Biochemist: The target is a cyclophilin-like domain-containing protein from Brachyspira: MKKISIIMFFIFFSLCNAQENTKIKITVNNQVLEGVIYDTELSKEIMNIFPITVSMVGYGSREYYGSIEYRPKNITKGQLNFQNGDITYCARNNSLAIFYSQSSNPNLTMEVIPIGKVTSDLSIFHDLYNNGERIADITFSLY

The starting design is a 65-residue minibinder: MEVKELRAIIHEKLVKMYPGSDVFQDLFKDEDGDPILKAYITKPVDGEITEKQLEFNLTKILEAL

Here is the predicted structure of the unmutated complex.
């Protein structure tokens, strides 16, 4: 009985602390990708400006990034690493990024704050970069 | 030439000029409404991150071309 109650408490506590992600569309060259935005104050603040199109530059065979005009207020601690598919905000250069590959330069020198994730296939970003398409207009929108 | 194309050209040139460094850009407008490109050139050296900053007024560069 005590063991079962403790286990149910941990399960209940985990469910009570679960945050709800918001499903989004990411449009790149007429191709619609799926993604999510996390349920954090920063992530919701940025999602409030959707739909937006960000003129992004491909960099390092790892990311496309670009500055936004809106300056978020809810800045939190960042990190110098990423996972493939991460959608991030960088406060230093007021930018959004999509990371699509760790293969060439996995360590960052400027902190990023994860705000979401691309949940569908990332091959479009590999194709853009490998084809020399250094500029990509990437649209973030709600369904 | 558009501002966003010049931005990409400068980014690529700085990447080639500073091998072993990361090159990041911020694009914003100054008080006159001119697009300013601020570049951060960062490199880890002995566990510390060193940084150099450059600024380009993209309107003035386009006017000089």
């Amino acid at each position: 009985m005590k063991k079962i109650s403790i286990i149910m408490f941990f399960i209940f506590f985990s469910l009570c602390n679960a945050q709800e992600n918001t499903k989004i569309k990411i449009t790149v060259n007429n191709q619609v990708l799926e993604g999510v935005i996390y349920d954090t104050e920063l992530s919701k603040e940025i999602m409030n400006i959707f739909p937006i199109t960000v003129s992004m530059v491909g960099y390092g065979s790892r990311e496309y990034y670009g500055s936004i005009e809106y300056r978020p207020k809810n800045i939190t601690k960042g990190q110098l690493n990423f996972q493939n598919g991460d959608i991030t905000y960088c406060a230093r250069n007021n930018s959004l990024a999509i990371f699509y590959s760790q293969s060439s330069n996995p360590n960052l020198t400027m902190e990023v704050i994860p705000i979401g994730k691309v949940t569908s296939d990332l091959s479009i970003f590999h194709d853009l970069y490998n084809n020399g398409e250094r500029i990509a207009d990437i649209t973030f929108s709600l369904y | 030439m558009e501002v966003k194309e010049l931005r990409a050209i400068i980014h690529e040139k700085l990447v080639k000029m500073y091998p072993g460094s990361d090159v990041f850009q911020d694009l914003f407008k100054d008080e006159d409404g001119d697009p300013i490109l601020k570049a951060y050139i960062t490199k880890p050296v002995d566990g510390e991150i060193t940084e150099k900053q450059l600024e380009f007024n993209l309107t003035k560069i386009l006017e000089a071309l």

How does it sit?

Structural biologist: Every structure and binding outcome here is computed, not measured. The binder's first strand makes backbone hydrogen bonds to target Y59, Y65, S67 and N93. Its first helix lies across target V57, Y59 and I135, while its other strands reach target R92, T109 and M110.

Biochemist: With A8L+D22A+Y40W, does the binder become less sticky?

Structural biologist: Yes, far less in the prediction, so we keep the start. No reliable pose emerges. Alanine cannot keep binder D22's salt bridge to target R62, and larger side chains may crowd target I135 and R92, but these effects cannot be separated.

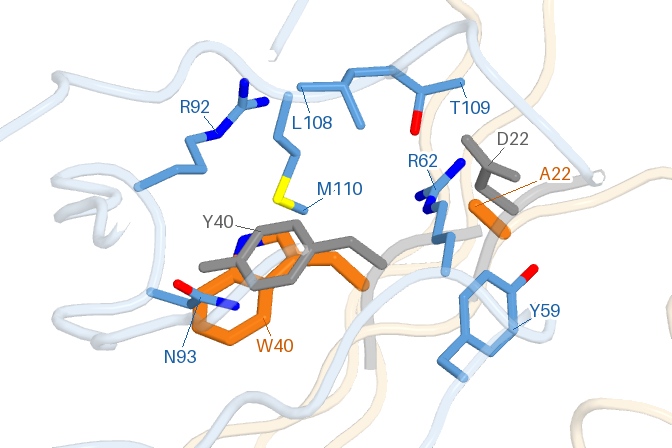
D22A and Y40W near target Y59, R62 and R92, with old side chains gray, new ones orange and target residues blue. Dashes in these pictures mark polar contacts in a single prediction; the text goes by what most predictions agree on, which may be fewer bonds.

Biochemist: Does binding survive F24K intact?

Structural biologist: Yes, and predicted binding improves, making this the working design. On the first strand, lysine keeps phenylalanine's packing against target Y59 and M110, adds Y65 and forms a salt bridge with E63. That pairing probably outweighs the nearby positive charge of target R62.

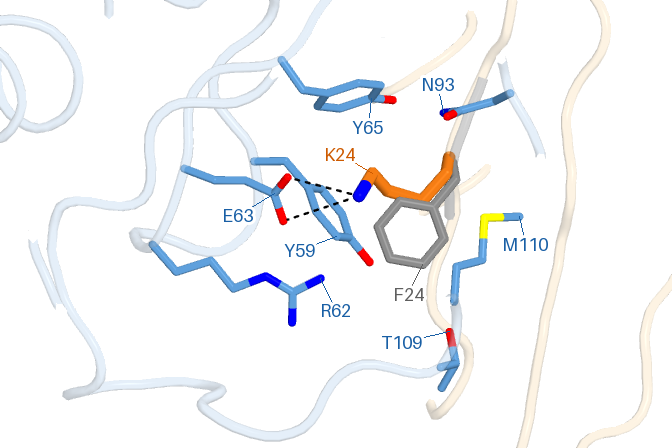
F24K among target Y59, R62, E63, Y65 and M110.

Biochemist: How does predicted affinity change with D26E+T42S?

Structural biologist: It rises, and both mutations carry forward. Binder position 26 trades a hydrogen bond to target S67 for a salt bridge with R71, plausibly through glutamate's longer reach. On the second strand, serine touches target T109 where threonine made a hydrogen bond. Either mutation could contribute.

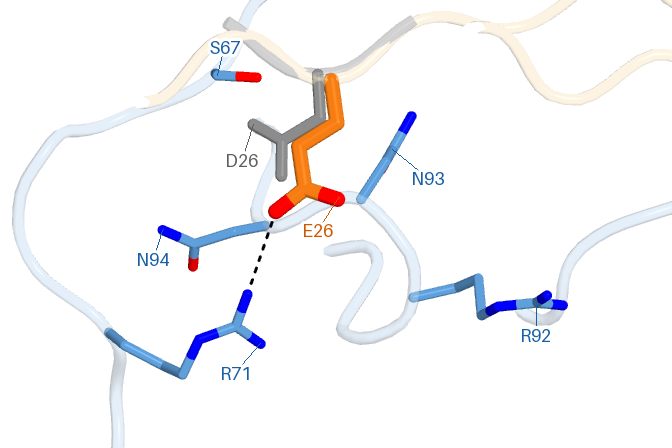
D26E beside target S67, R71 and N93.

Biochemist: Does K24P retain, exceed or fall short of the working design's binding?

Structural biologist: It is predicted to fall far short and is dropped. There is no dependable pose, but proline cannot reach target E63 as lysine does, and it probably distorts the strand that bonds to the target.

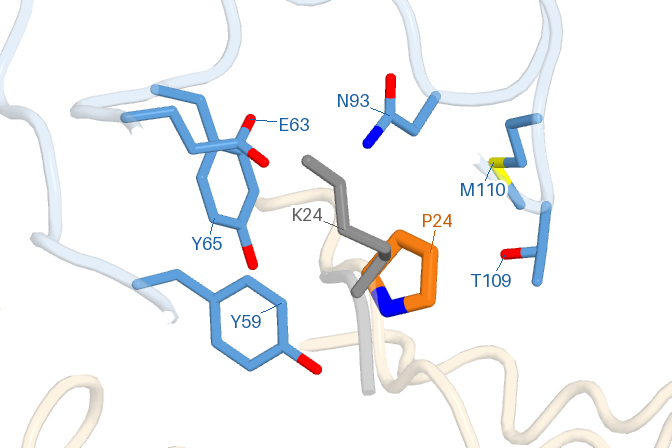
K24P with target Y59, E63, Y65 and M110.

Biochemist: Does Y40L+P44A improve binding, or is it a liability?

Structural biologist: It's a large predicted liability, so neither stays. Binder Y40 rested against target R92 and M110, and binder P44 against target T109. Smaller side chains may cover that surface poorly, though the variant cannot be placed with confidence.

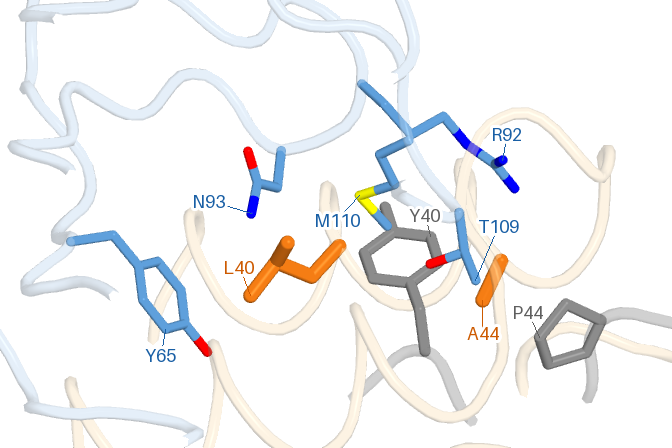
Y40L and P44A laid onto the earlier pose, near target R92, T109 and M110.

Biochemist: Is the binder less sticky with D22N+K24R?

Structural biologist: Yes, it is modelled as less sticky, and we leave both behind. The pose changes: binder N22 has no lasting contact, and binder R24 only grazes target T119. Removing the charge that paired with target R62 may matter, as may arginine's bulkier tip.

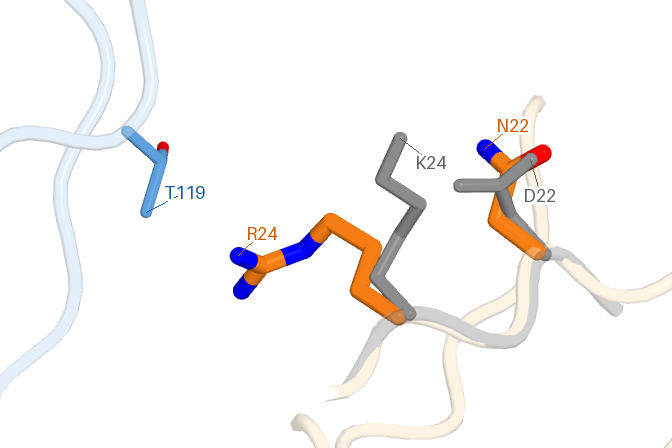
D22N and K24R with target T119, the old binder laid onto the new pose.

Biochemist: Does binding come through D22E+P44I intact?

Structural biologist: Yes, it is predicted to improve, and both join the working design. Binder E22 keeps the salt bridge to target R62, gives up Y59, and now meets L108 and the backbone of T109. Binder I44 only brushes that loop. The longer acid may fit better, but it isn't tested alone.

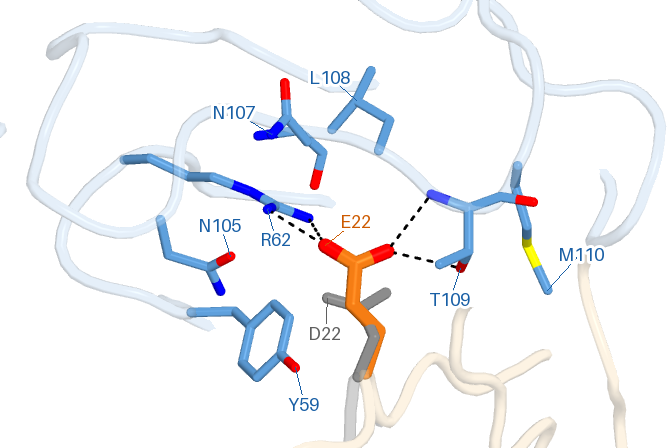
D22E among target Y59, R62, L108 and T109.

Biochemist: Describe the change in predicted affinity from E26K+E51R.

Structural biologist: It falls sharply, and the glutamates stay. They paired with target R71 and R92, respectively. No convincing pose remains, plausibly because both attractions become repulsions.

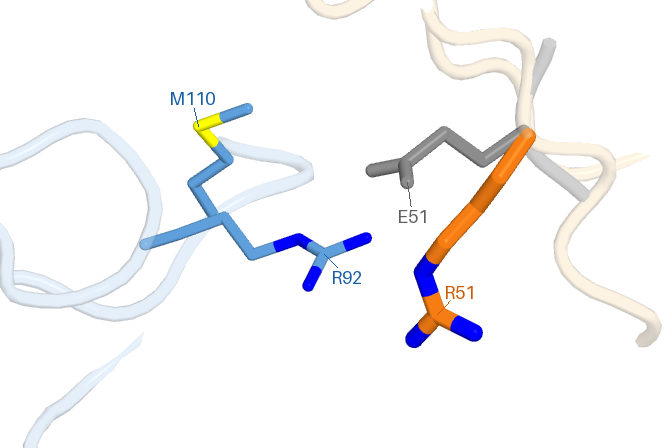
E51R laid onto the earlier pose, beside target R92 and M110.

Biochemist: Does Q25L+E51Y+Q53V match, beat or trail the working design?

Structural biologist: It trails far behind in predicted binding and is discarded. The binder sits elsewhere, its third strand making backbone bonds to target Q19 and N21. Binder position 25 loses its bonds to target Y65 and N93. Losing the salt bridge to target R92 may help unseat it.

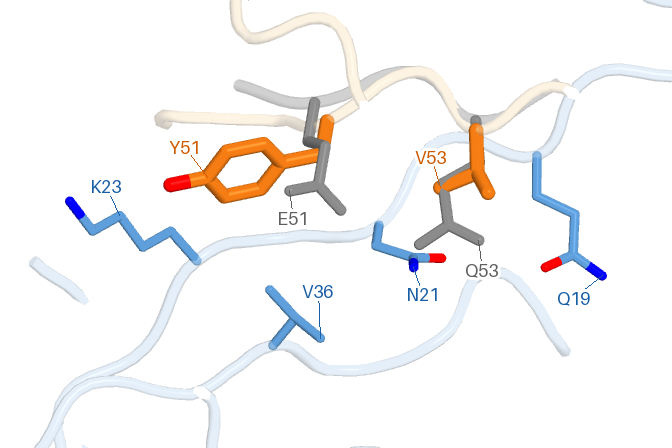
E51Y and Q53V near target Q19, N21, K23 and V36, the old binder laid onto the new pose.

Biochemist: Is E5D a help or a liability?

Structural biologist: Neither; predicted binding is about the same, and we keep E5. This helix residue only skimmed target I135, and the shorter aspartate makes no stable contact. Binder K4's salt bridge to target D137 also disappears, suggesting it contributes little.

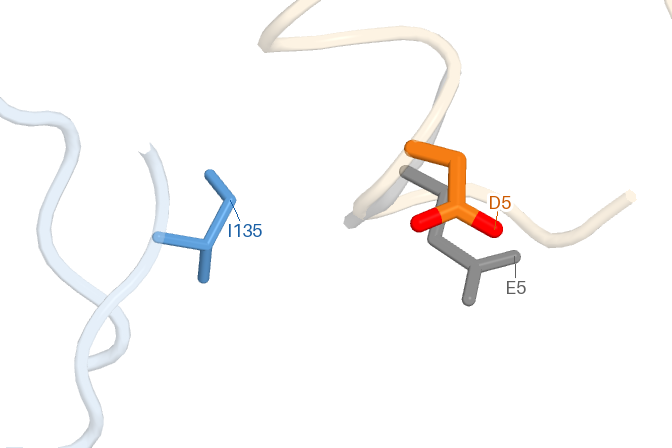
E5D near target I135.

Biochemist: Does A8P+E22Q make the binder less sticky?

Structural biologist: Yes, much less by prediction, so neither is kept. The pose shifts, with binder position 8 leaving target I135 and position 22 leaving target R62, L108 and T109. Proline probably disrupts the helix, while glutamine lacks the charge for a salt bridge.

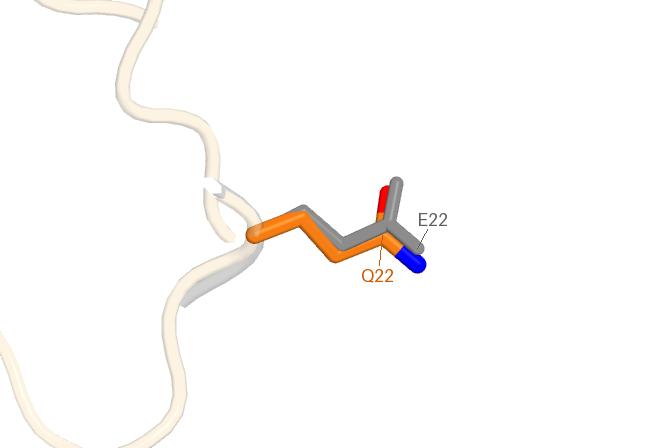
E22Q with the old binder laid onto the new pose and no target residue close enough to draw.

Biochemist: Does binding survive A8F+Q25A+Y40F?

Structural biologist: Yes, and computed binding improves, so this becomes the working design. Binder F8 spreads over target V57, R134 and I135, where alanine met only I135. Binder A25 keeps its bonds to target Y65 and N93, which use its backbone. Binder F40 loses the hydrogen bond to target R92's backbone but preserves the ring's packing. The broader helix contact is a plausible cause, though not isolated.

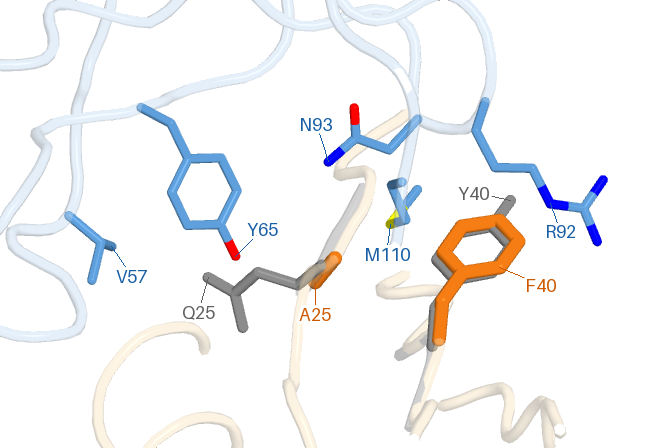
Q25A and Y40F with target Y65, R92, N93 and M110.

Biochemist: What happens to predicted affinity with H11Y+K24W?

Structural biologist: It falls steeply, and we drop both. No trustworthy pose is found. Binder H11 and K24 both lay against target Y59 and Y65, so larger rings may overcrowd that patch. Tryptophan also forfeits the charge pairing with target E63.

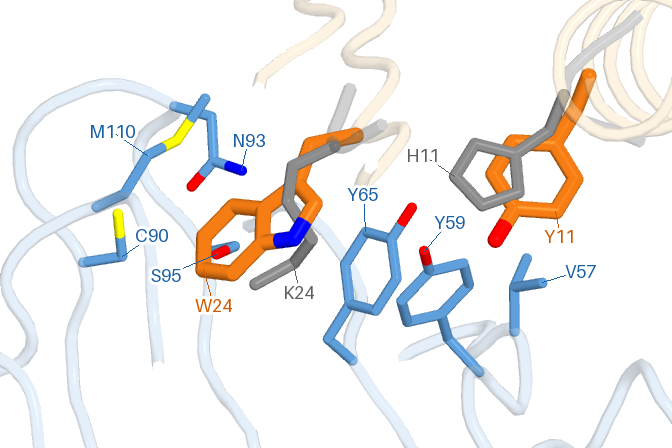
H11Y and K24W around target Y59, Y65 and M110.

Biochemist: Does K24L+E26D retain, exceed or fall short of the working design's binding?

Structural biologist: It falls short in the prediction and isn't adopted. Leucine preserves lysine's packing, and aspartate hydrogen-bonds to target S67 and N93, but the salt bridges to target E63 and R71 vanish. Those pairings seem worth more than their replacements.

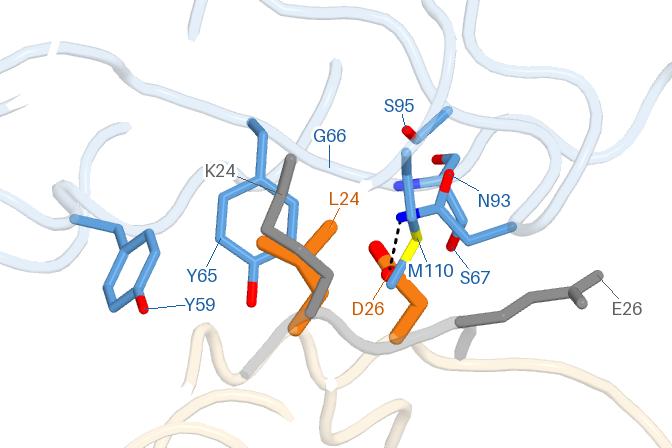
K24L and E26D near target Y59, Y65, S67 and N93.

Biochemist: Is V15R+V23F an improvement or a liability?

Structural biologist: A serious predicted liability, so both valines stay. Both new side chains lean on target Y59, and binder position 23 keeps its backbone bond. Binder R15 approaches target R134, suggesting repulsion, but the contacts don't fully explain so large a loss.

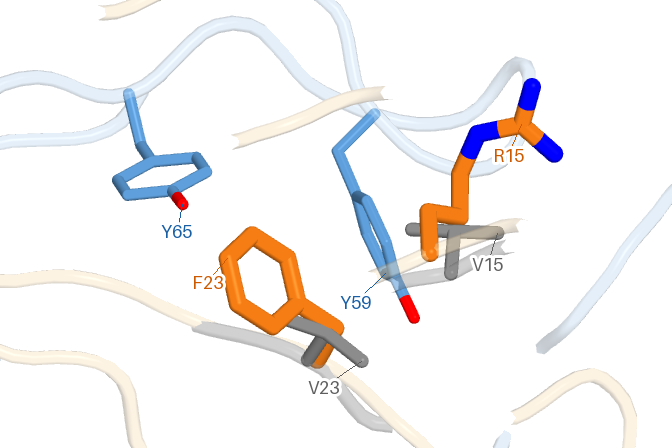
V15R and V23F beside target Y59 and Y65.

Biochemist: With I44L+I49V, does the binder lose stickiness?

Structural biologist: No, it is modelled as about equally sticky, and the isoleucines remain. Binder position 44 still grazes target T109, and position 49 still rests on it. This edge appears to tolerate modest changes in hydrophobic shape.

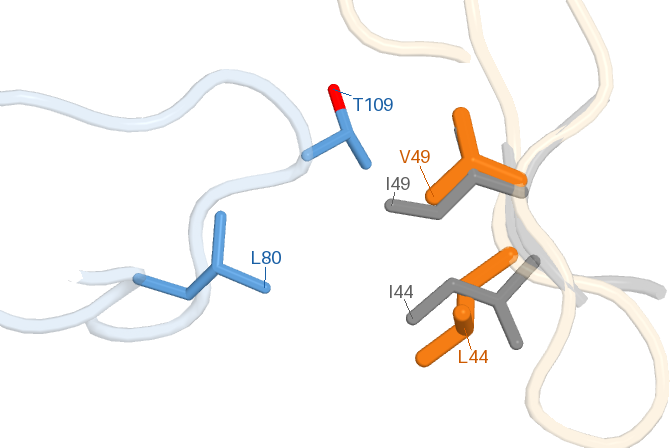
I44L and I49V with target L80 and T109.

Biochemist: Describe what F8L+E12H does to predicted affinity.

Structural biologist: It drops a long way, and neither is retained. On the helix, leucine loses the ring's contact with target V57, and histidine loses glutamate's salt bridge to target R134. Binder R7 also lets go of target S55, so the helix may be less securely seated.

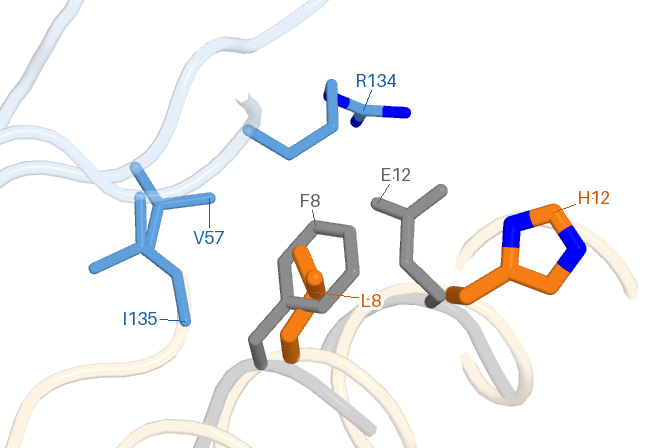
F8L and E12H near target V57, R134 and I135.

Biochemist: Which design comes out best overall?

Structural biologist: The one carrying A8F+D22E+F24K+Q25A+D26E+Y40F+T42S+P44I: MEVKELRFIIHEKLVKMYPGSEVKAELFKDEDGDPILKAFISKIVDGEITEKQLEFNLTKILEAL

Its predicted binding is far better than the start's, and its interface is modelled with confidence.

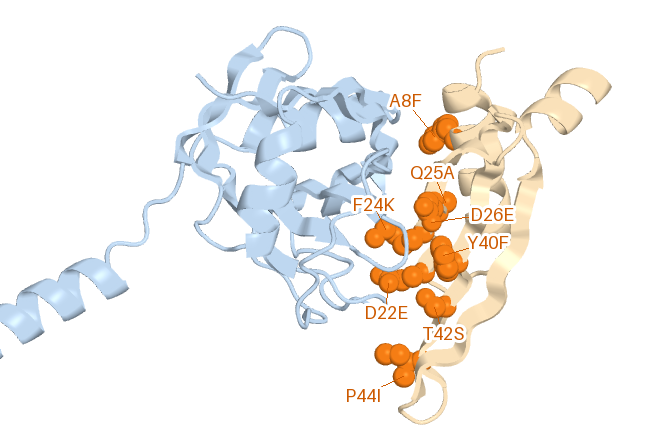
The final complex, with the target pale blue, the binder pale orange and side chains that differ from the start as orange spheres.

Biochemist: So what does this target want from a binder?

Structural biologist: The predictions favor a strand that bonds through its backbone at binder positions 23, 25 and 27, surrounded by complementary charges. The clearest case is binder K24, whose chain lies on target Y59, Y65 and M110 while its tip pairs with target E63. Glutamates at binder positions 12, 22, 26 and 51 meet target R134, R62, R71 and R92, respectively.

They also favor phenylalanine at binder position 8, over target V57 and I135, and at 40, over target R92 and M110, with binder R7 and H11 hydrogen-bonding to target S55 and Y65. Binder positions 5, 44 and 49 accept conservative swaps. The predictions argue against proline in the contacting helix or first strand, neutralizing or reversing the paired acids, and enlarging side chains around target Y59 and Y65, though most of these lessons rest on combined mutations.